The target is a globin-sensor domain-containing protein from Gammaproteobacteria.

Target sequence: MSIKNTFGITNEDLDVLLDINHFTQADVEILRTLQPLVLPKLGQLTEQFYAQLQGNETTAHYLEGRIDALKSTHLAWLQGLFTENFDQAYVDFLWNIGRVHAKLHIAPLFVAASMSYLRAEFPKLITREDADALGYSQSELISPVLKMLDINQFVIDSSYSDRLLEVTGISKKLLQRLMG

Starting minibinder sequence: MSEAEQKLRYAFMMQFPFYKQAIEKEGKDEEEAVREFYEEFLEDYGDLGVTFEEFRAYWDSKK

Predicted starting complex, target first:
Amino acid sequence: MSIKNTFGITNEDLDVLLDINHFTQADVEILRTLQPLVLPKLGQLTEQFYAQLQGNETTAHYLEGRIDALKSTHLAWLQGLFTENFDQAYVDFLWNIGRVHAKLHIAPLFVAASMSYLRAEFPKLITREDADALGYSQSELISPVLKMLDINQFVIDSSYSDRLLEVTGISKKLLQRLMG
Amino acid sequence: MSEAEQKLRYAFMMQFPFYKQAIEKEGKDEEEAVREFYEEFLEDYGDLGVTFEEFRAYWDSKK
């Protein structure tokens, strides 16, 4: 019997990722359990991330004229990690984020920087005391966050690459031959 | 929530702030912005049966 994800999502590469990481509805339920702990902190986390981007000459100029809109969309996406159902509509939403990044010529660096920053910061938001109060270890609460960040990055990056190929006229088959 | 309503919500979460900023800070005409956004919505999310009138009503509820 072939392994298929339990969410009913139709994406063959994502199916492999979900299987390897054992991402299930149980992980989604932990993310929902984290809402009261993490949601109040996401605004400040967003401000801190964009302050880092503004303090770096390479990234700062990409923010000019649009930093408020970028913060707003970043915060909304970040909240969605803990509040959204994990279903086809959510995956389509992540796919569209990647297409929008490609349309706006936002370099892949920004997704990578965001994910790297969040992987470093989220573990700090979950104290031993918070985990004990919820009946979990810290690692049990942190693991689903890291899995969800990896899933998000994979879908967004896949979408970005797909849009880039579409615009250039390079097929996925041709690209694979050239790289391989 | 219907697929159309969910996709509208997602589109507005991610794209509306940029249109709002263009109107408020760059002087973009609101009518042009809402029609451009509607065309982008159809391109990005497909034809879900959302009419421009329904889309415009949703836009008005968010501004």

All structures and binding effects described here are computed predictions, not experimental findings.

## Mutant 1: K25R

K25, on the binder's first helix, forms a salt bridge with target D68. Would K25R hurt the binder's grip?

No, predicted binding holds steady. Arginine makes the same bridge, so either positive side chain seems to serve. The starting design remains the current lead.

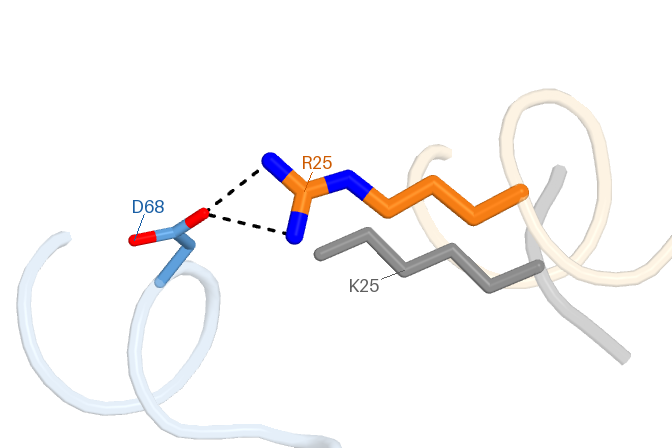
K25R beside target D68, with the old side chain in gray, the new one in orange and the target residue in blue. Dashes in these pictures mark polar contacts in a single prediction; some don't hold up in repeat predictions, and the text doesn't count them.

## Mutant 2: Y45R

On the binder's second helix, Y45 rests against target N96 and hydrogen-bonds to it. Could Y45R boost binding?

No, binding is expected to stay level. Arginine still lies against N96 but makes no hydrogen bond, suggesting that this bond is dispensable. Y45 stays.

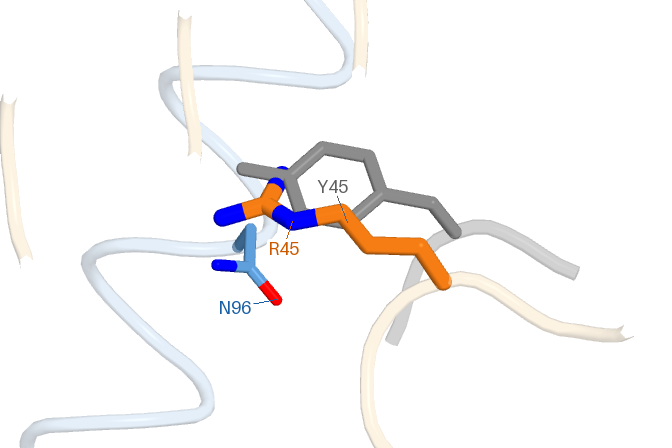
Y45R beside target N96.

## Mutant 3: Y10W

Y10, on the binder's first helix, hydrogen-bonds to target E84 and nestles against E84, A89, Y90 and F93. Is binding better after Y10W, or not?

It is predicted to be worse. Tryptophan keeps A89 and F93 but loses E84 and Y90, probably because it is bulkier and lacks the hydroxyl. A new hydrogen bond from binder Q21 to the backbone of target A69 does not compensate.

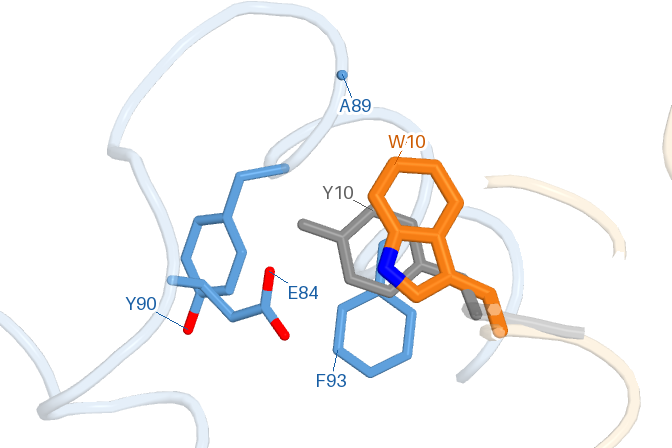
Y10W among target E84, A89, Y90 and F93.

## Mutant 4: E26D

E26, on the binder's first helix, only grazes target G65. How does E26D bind compared with the current lead?

It binds about equally well in the model. The shorter aspartate keeps the charge and has no lasting target contact, so the brush with G65 probably matters little. E26 stays.

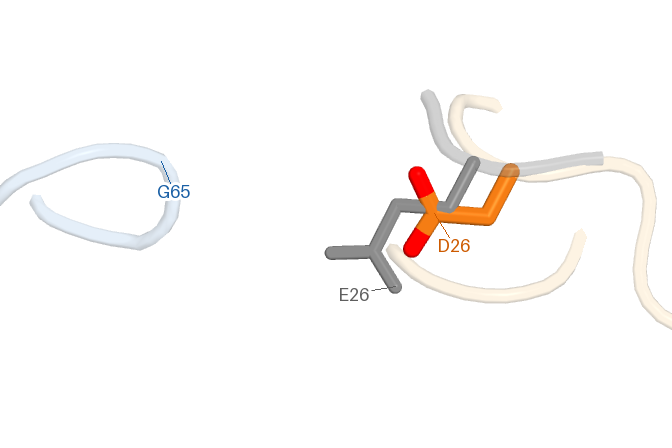
E26D with target G65.

## Mutant 5: M14L

M14, on the binder's first helix, lies against a largely hydrophobic patch of target T73, W77, F93 and I97. Would M14L weaken the binder's hold?

No, modelled binding is about the same. Leucine keeps I97 and trades the other contacts for target N96 and V100, apparently an even exchange. The mutation is not carried forward.

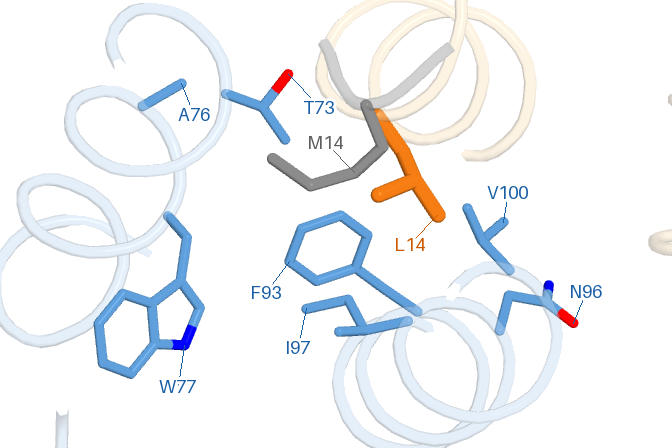
M14L with target T73, W77, F93, N96, I97 and V100.

## Mutant 6: Q15M

Binder Q15, next along the helix, lightly brushes target N96 and V100. Could Q15M strengthen binding?

No, predicted binding stays level. The new methionine finds no stable partner, while binder M14 swaps target T73 and W77 for N96 and V100. The added hydrophobic surface seems to go unused, and Q15 stays.

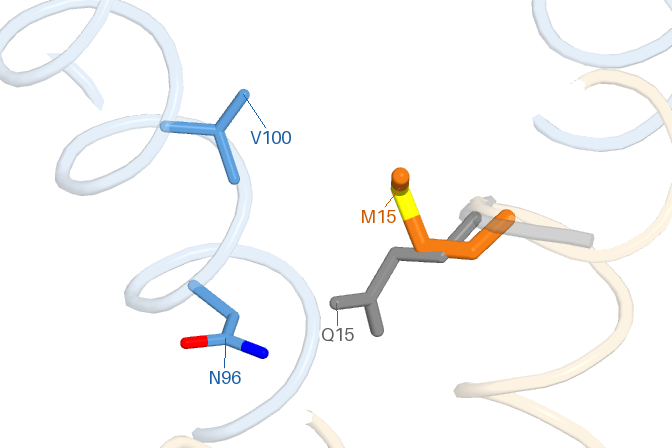
Q15M with target N96 and V100.

## Mutant 7: D44A

D44, on the binder's second helix, touches target N96 and forms a salt bridge with K103. Does D44A improve binding, or not?

Yes, predicted binding is far better, and this mutant becomes the current lead. Alanine keeps the N96 contact but gives up the bridge. Binder E43 now lies against target R99 and pairs with its charge. Binder Y45 gains contact with target D92 while losing its hydrogen bond to N96, and binder P17 leaves target S72.

A small, helix-favoring residue may let this helix settle more comfortably, and it avoids the cost of stripping water from a carboxylate.

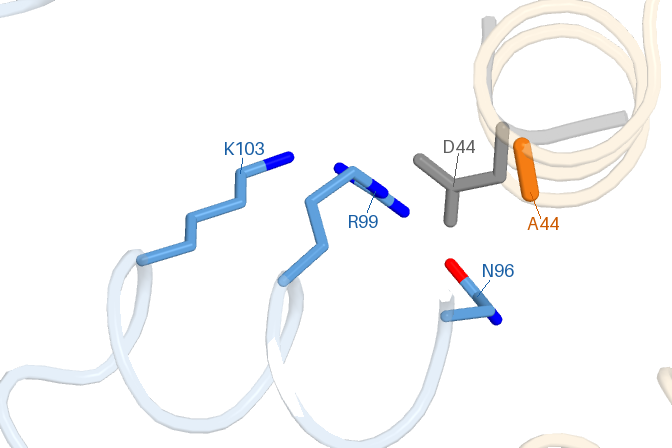
D44A with target N96, R99 and K103.

## Mutant 8: Y10N

With D44A in place, binder Y10 still hydrogen-bonds to target E84 and contacts A89, Y90 and F93. How does Y10N compare with the current lead?

It is predicted to bind far more weakly, and no reliable bound arrangement emerges. Asparagine can form hydrogen bonds, but is probably too short and polar to replace the ring.

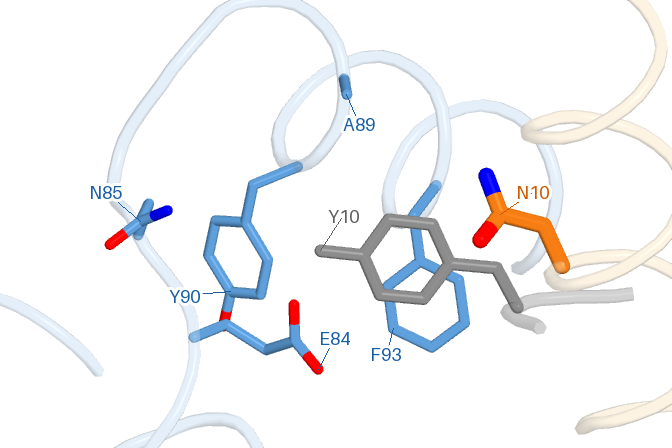
Y10N with target E84, N85, A89, Y90 and F93.

## Mutant 9: F18I

F18, on the binder's first helix, sits against target A69, L70 and T73. Would F18I loosen the binder's grip?

Yes, it weakens predicted binding. Isoleucine holds none of those contacts, although binder Q21 gains one with target R66. Hydrophobicity alone seems insufficient, since the shorter, branched side chain lacks the ring's reach.

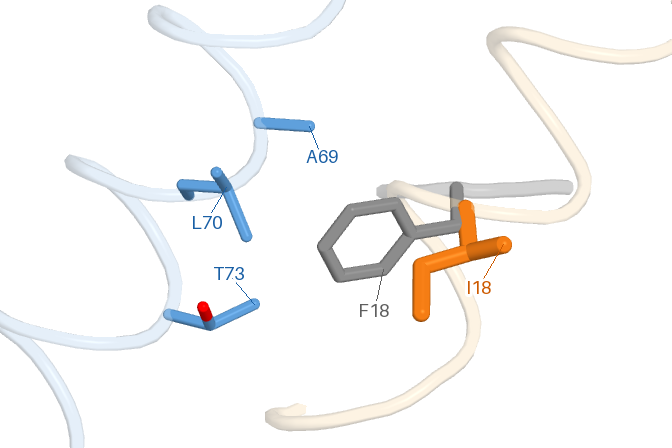
F18I with target A69, L70 and T73.

## Mutant 10: K7L

Early in the binder's first helix, K7 touches target A89 and D92, forming a salt bridge with the latter. Could K7L boost binding?

Yes, binding is expected to improve, and K7L joins D44A in the current lead. Leucine keeps only the A89 contact, and binder Q21 comes to rest against target R66. A nonpolar side chain may suit the methyl group of A89, while a salt bridge open to water often contributes little.

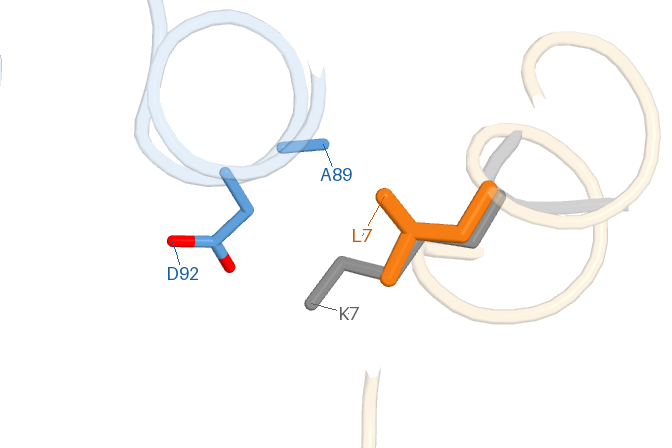
K7L beside target A89 and D92.

## Mutant 11: F18S

In the current lead, binder F18 still covers target A69, L70 and T73. Is binding better after F18S?

No, it is predicted to be far worse, and the binder can no longer be placed with confidence. Small, polar serine presumably leaves this patch uncovered.

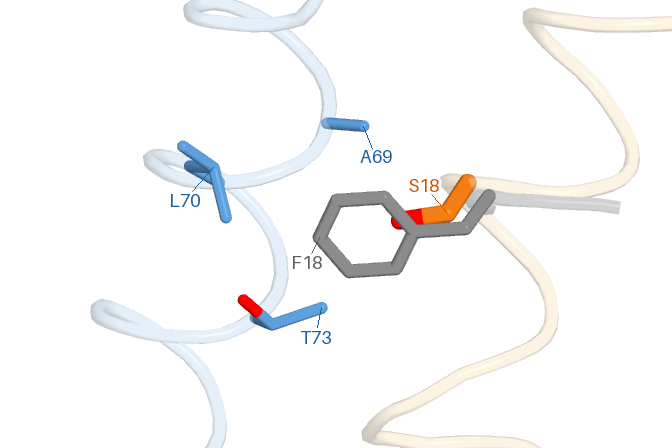
F18S with target A69, L70 and T73.

## Mutant 12: E26K

Binder E26 now has no persistent contact with the target. How does E26K bind relative to the current lead?

It binds more weakly in the model. Lysine also finds no partner, but binder Q21 loses target R66, and binder E40 loses its salt bridges to target R99 and K103. Local contacts do not explain this. Since aspartate is tolerated here, the charge reversal may be acting at a distance.

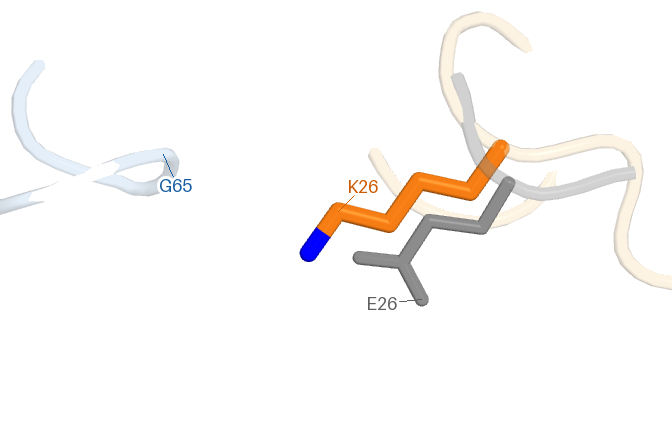
E26K with target G65.

## Mutant 13: E43D

E43, on the binder's second helix, leans on target R99 and forms salt bridges with R99 and K103. Would E43D hurt binding?

No, computed binding holds steady. Aspartate keeps both bridges without the packing against R99. Binder Q21, E40 and A44 lose their links to target R66, R99 and N96, respectively. Charge seems to matter more than length here, and E43 stays.

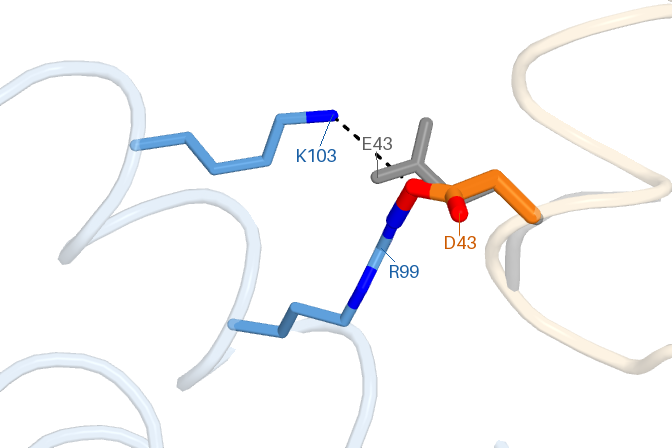
E43D beside target R99 and K103.

## Mutant 14: F18M

The ring of binder F18 meets target A69, L70 and T73. Could F18M tighten binding?

No, predicted binding falls sharply, leaving no trustworthy model of the complex. Methionine is hydrophobic but flexible. Together with isoleucine and serine, it suggests that this patch needs a broad, rigid ring.

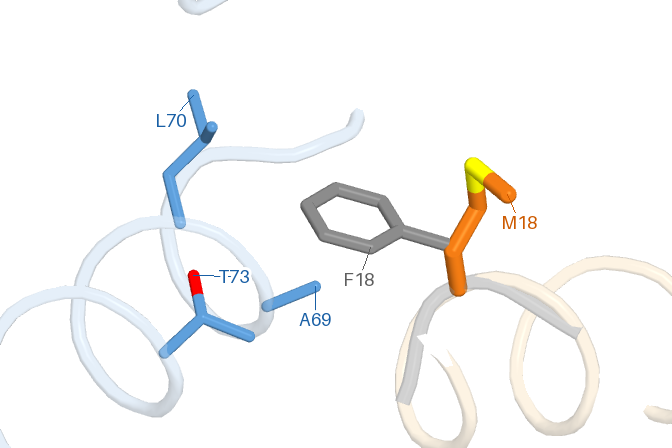
F18M laid onto the earlier design's pose, with target A69, L70 and T73.

## Mutant 15: M13N

M13, on the binder's first helix, contacts target A76 and F93. Is binding better after M13N, or not?

It is predicted to be worse. Asparagine keeps A76 but loses F93, probably being too short and polar for that aromatic surface. Elsewhere, binder Q6 gains a hydrogen bond to target D87, and binder E40 loses its bridge to target R99.

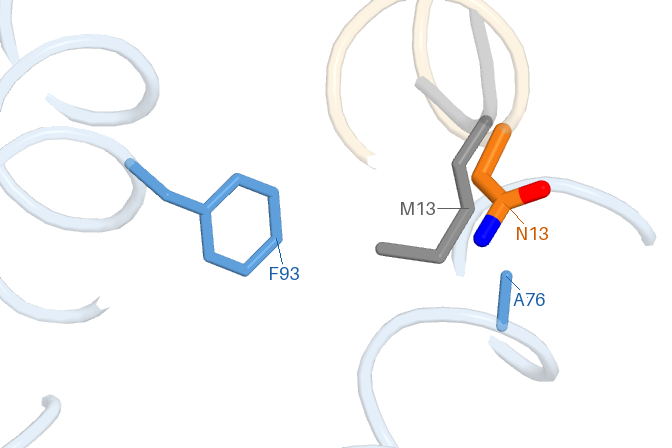
M13N with target A76 and F93.

## Mutant 16: Y10L

Binder Y10 fits among target E84, A89, Y90 and F93, hydrogen-bonding to E84. How does Y10L compare with the current lead?

Its modelled binding is far weaker. Leucine touches only E84 and F93 and cannot make the hydrogen bond. Binder M13 also loses target F93, while target R99 loses its bridge to binder E40 and its packing with binder E43. With tryptophan and asparagine also faring worse, the site appears to favor tyrosine's combination of ring and hydroxyl.

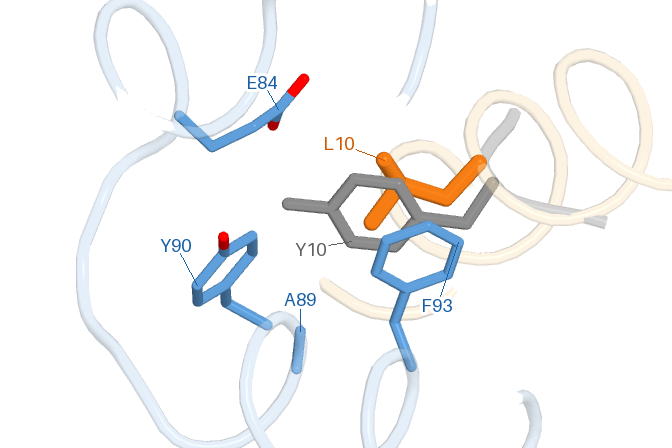
Y10L among target E84, A89, Y90 and F93.

## Mutant 17: M13Y

Binder M13 lies against target A76 and F93. Would M13Y hurt the binder's grip?

Yes, predicted binding weakens greatly. No dependable bound structure emerges to show why, but a rigid, bulky tyrosine may not fit where methionine can bend.

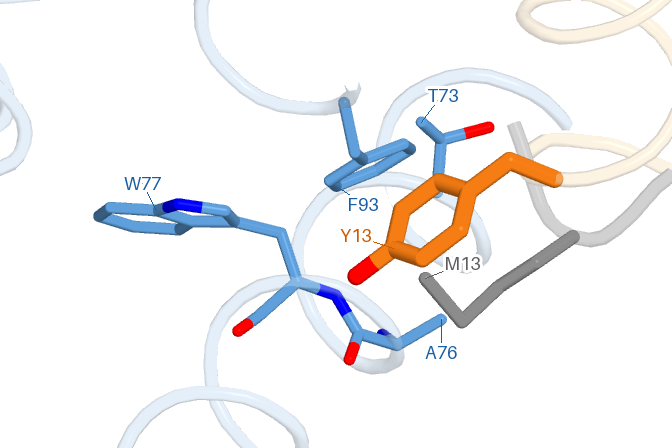
M13Y with target T73, A76, W77 and F93.

## What the predictions favor

The best design is K7L/D44A, which has a confidently modelled interface and is predicted to bind far better than the starting design.

Final sequence: MSEAEQLLRYAFMMQFPFYKQAIEKEGKDEEEAVREFYEEFLEAYGDLGVTFEEFRAYWDSKK

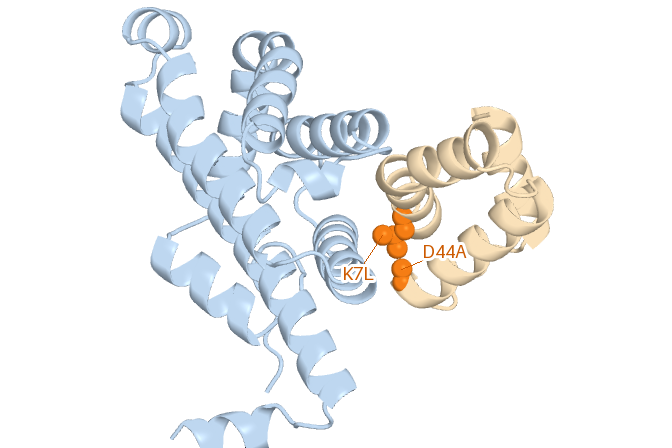
The final complex, with the target in pale blue, the binder in pale orange and the mutated side chains L7 and A44 as orange spheres.

The binder's first helix carries the core of the interface. The predictions favor tyrosine at 10 to hydrogen-bond with target E84 and meet A89, Y90 and F93; flexible, nonpolar methionine at 13 against target A76 and F93; and phenylalanine at 18 over target A69, L70 and T73. Binder position 14 accepts methionine or leucine, and position 7 does better with leucine than lysine.

On the second helix, they favor alanine over aspartate at 44, beside target N96, with acidic residues at 40 and 43 facing target R99 and K103. A salt bridge need not be preserved for its own sake, since both retained mutations remove one. The predictions argue against replacing the rings at binder positions 10 and 18, putting a short polar or bulky aromatic residue at 13, and reversing the negative charge at 26.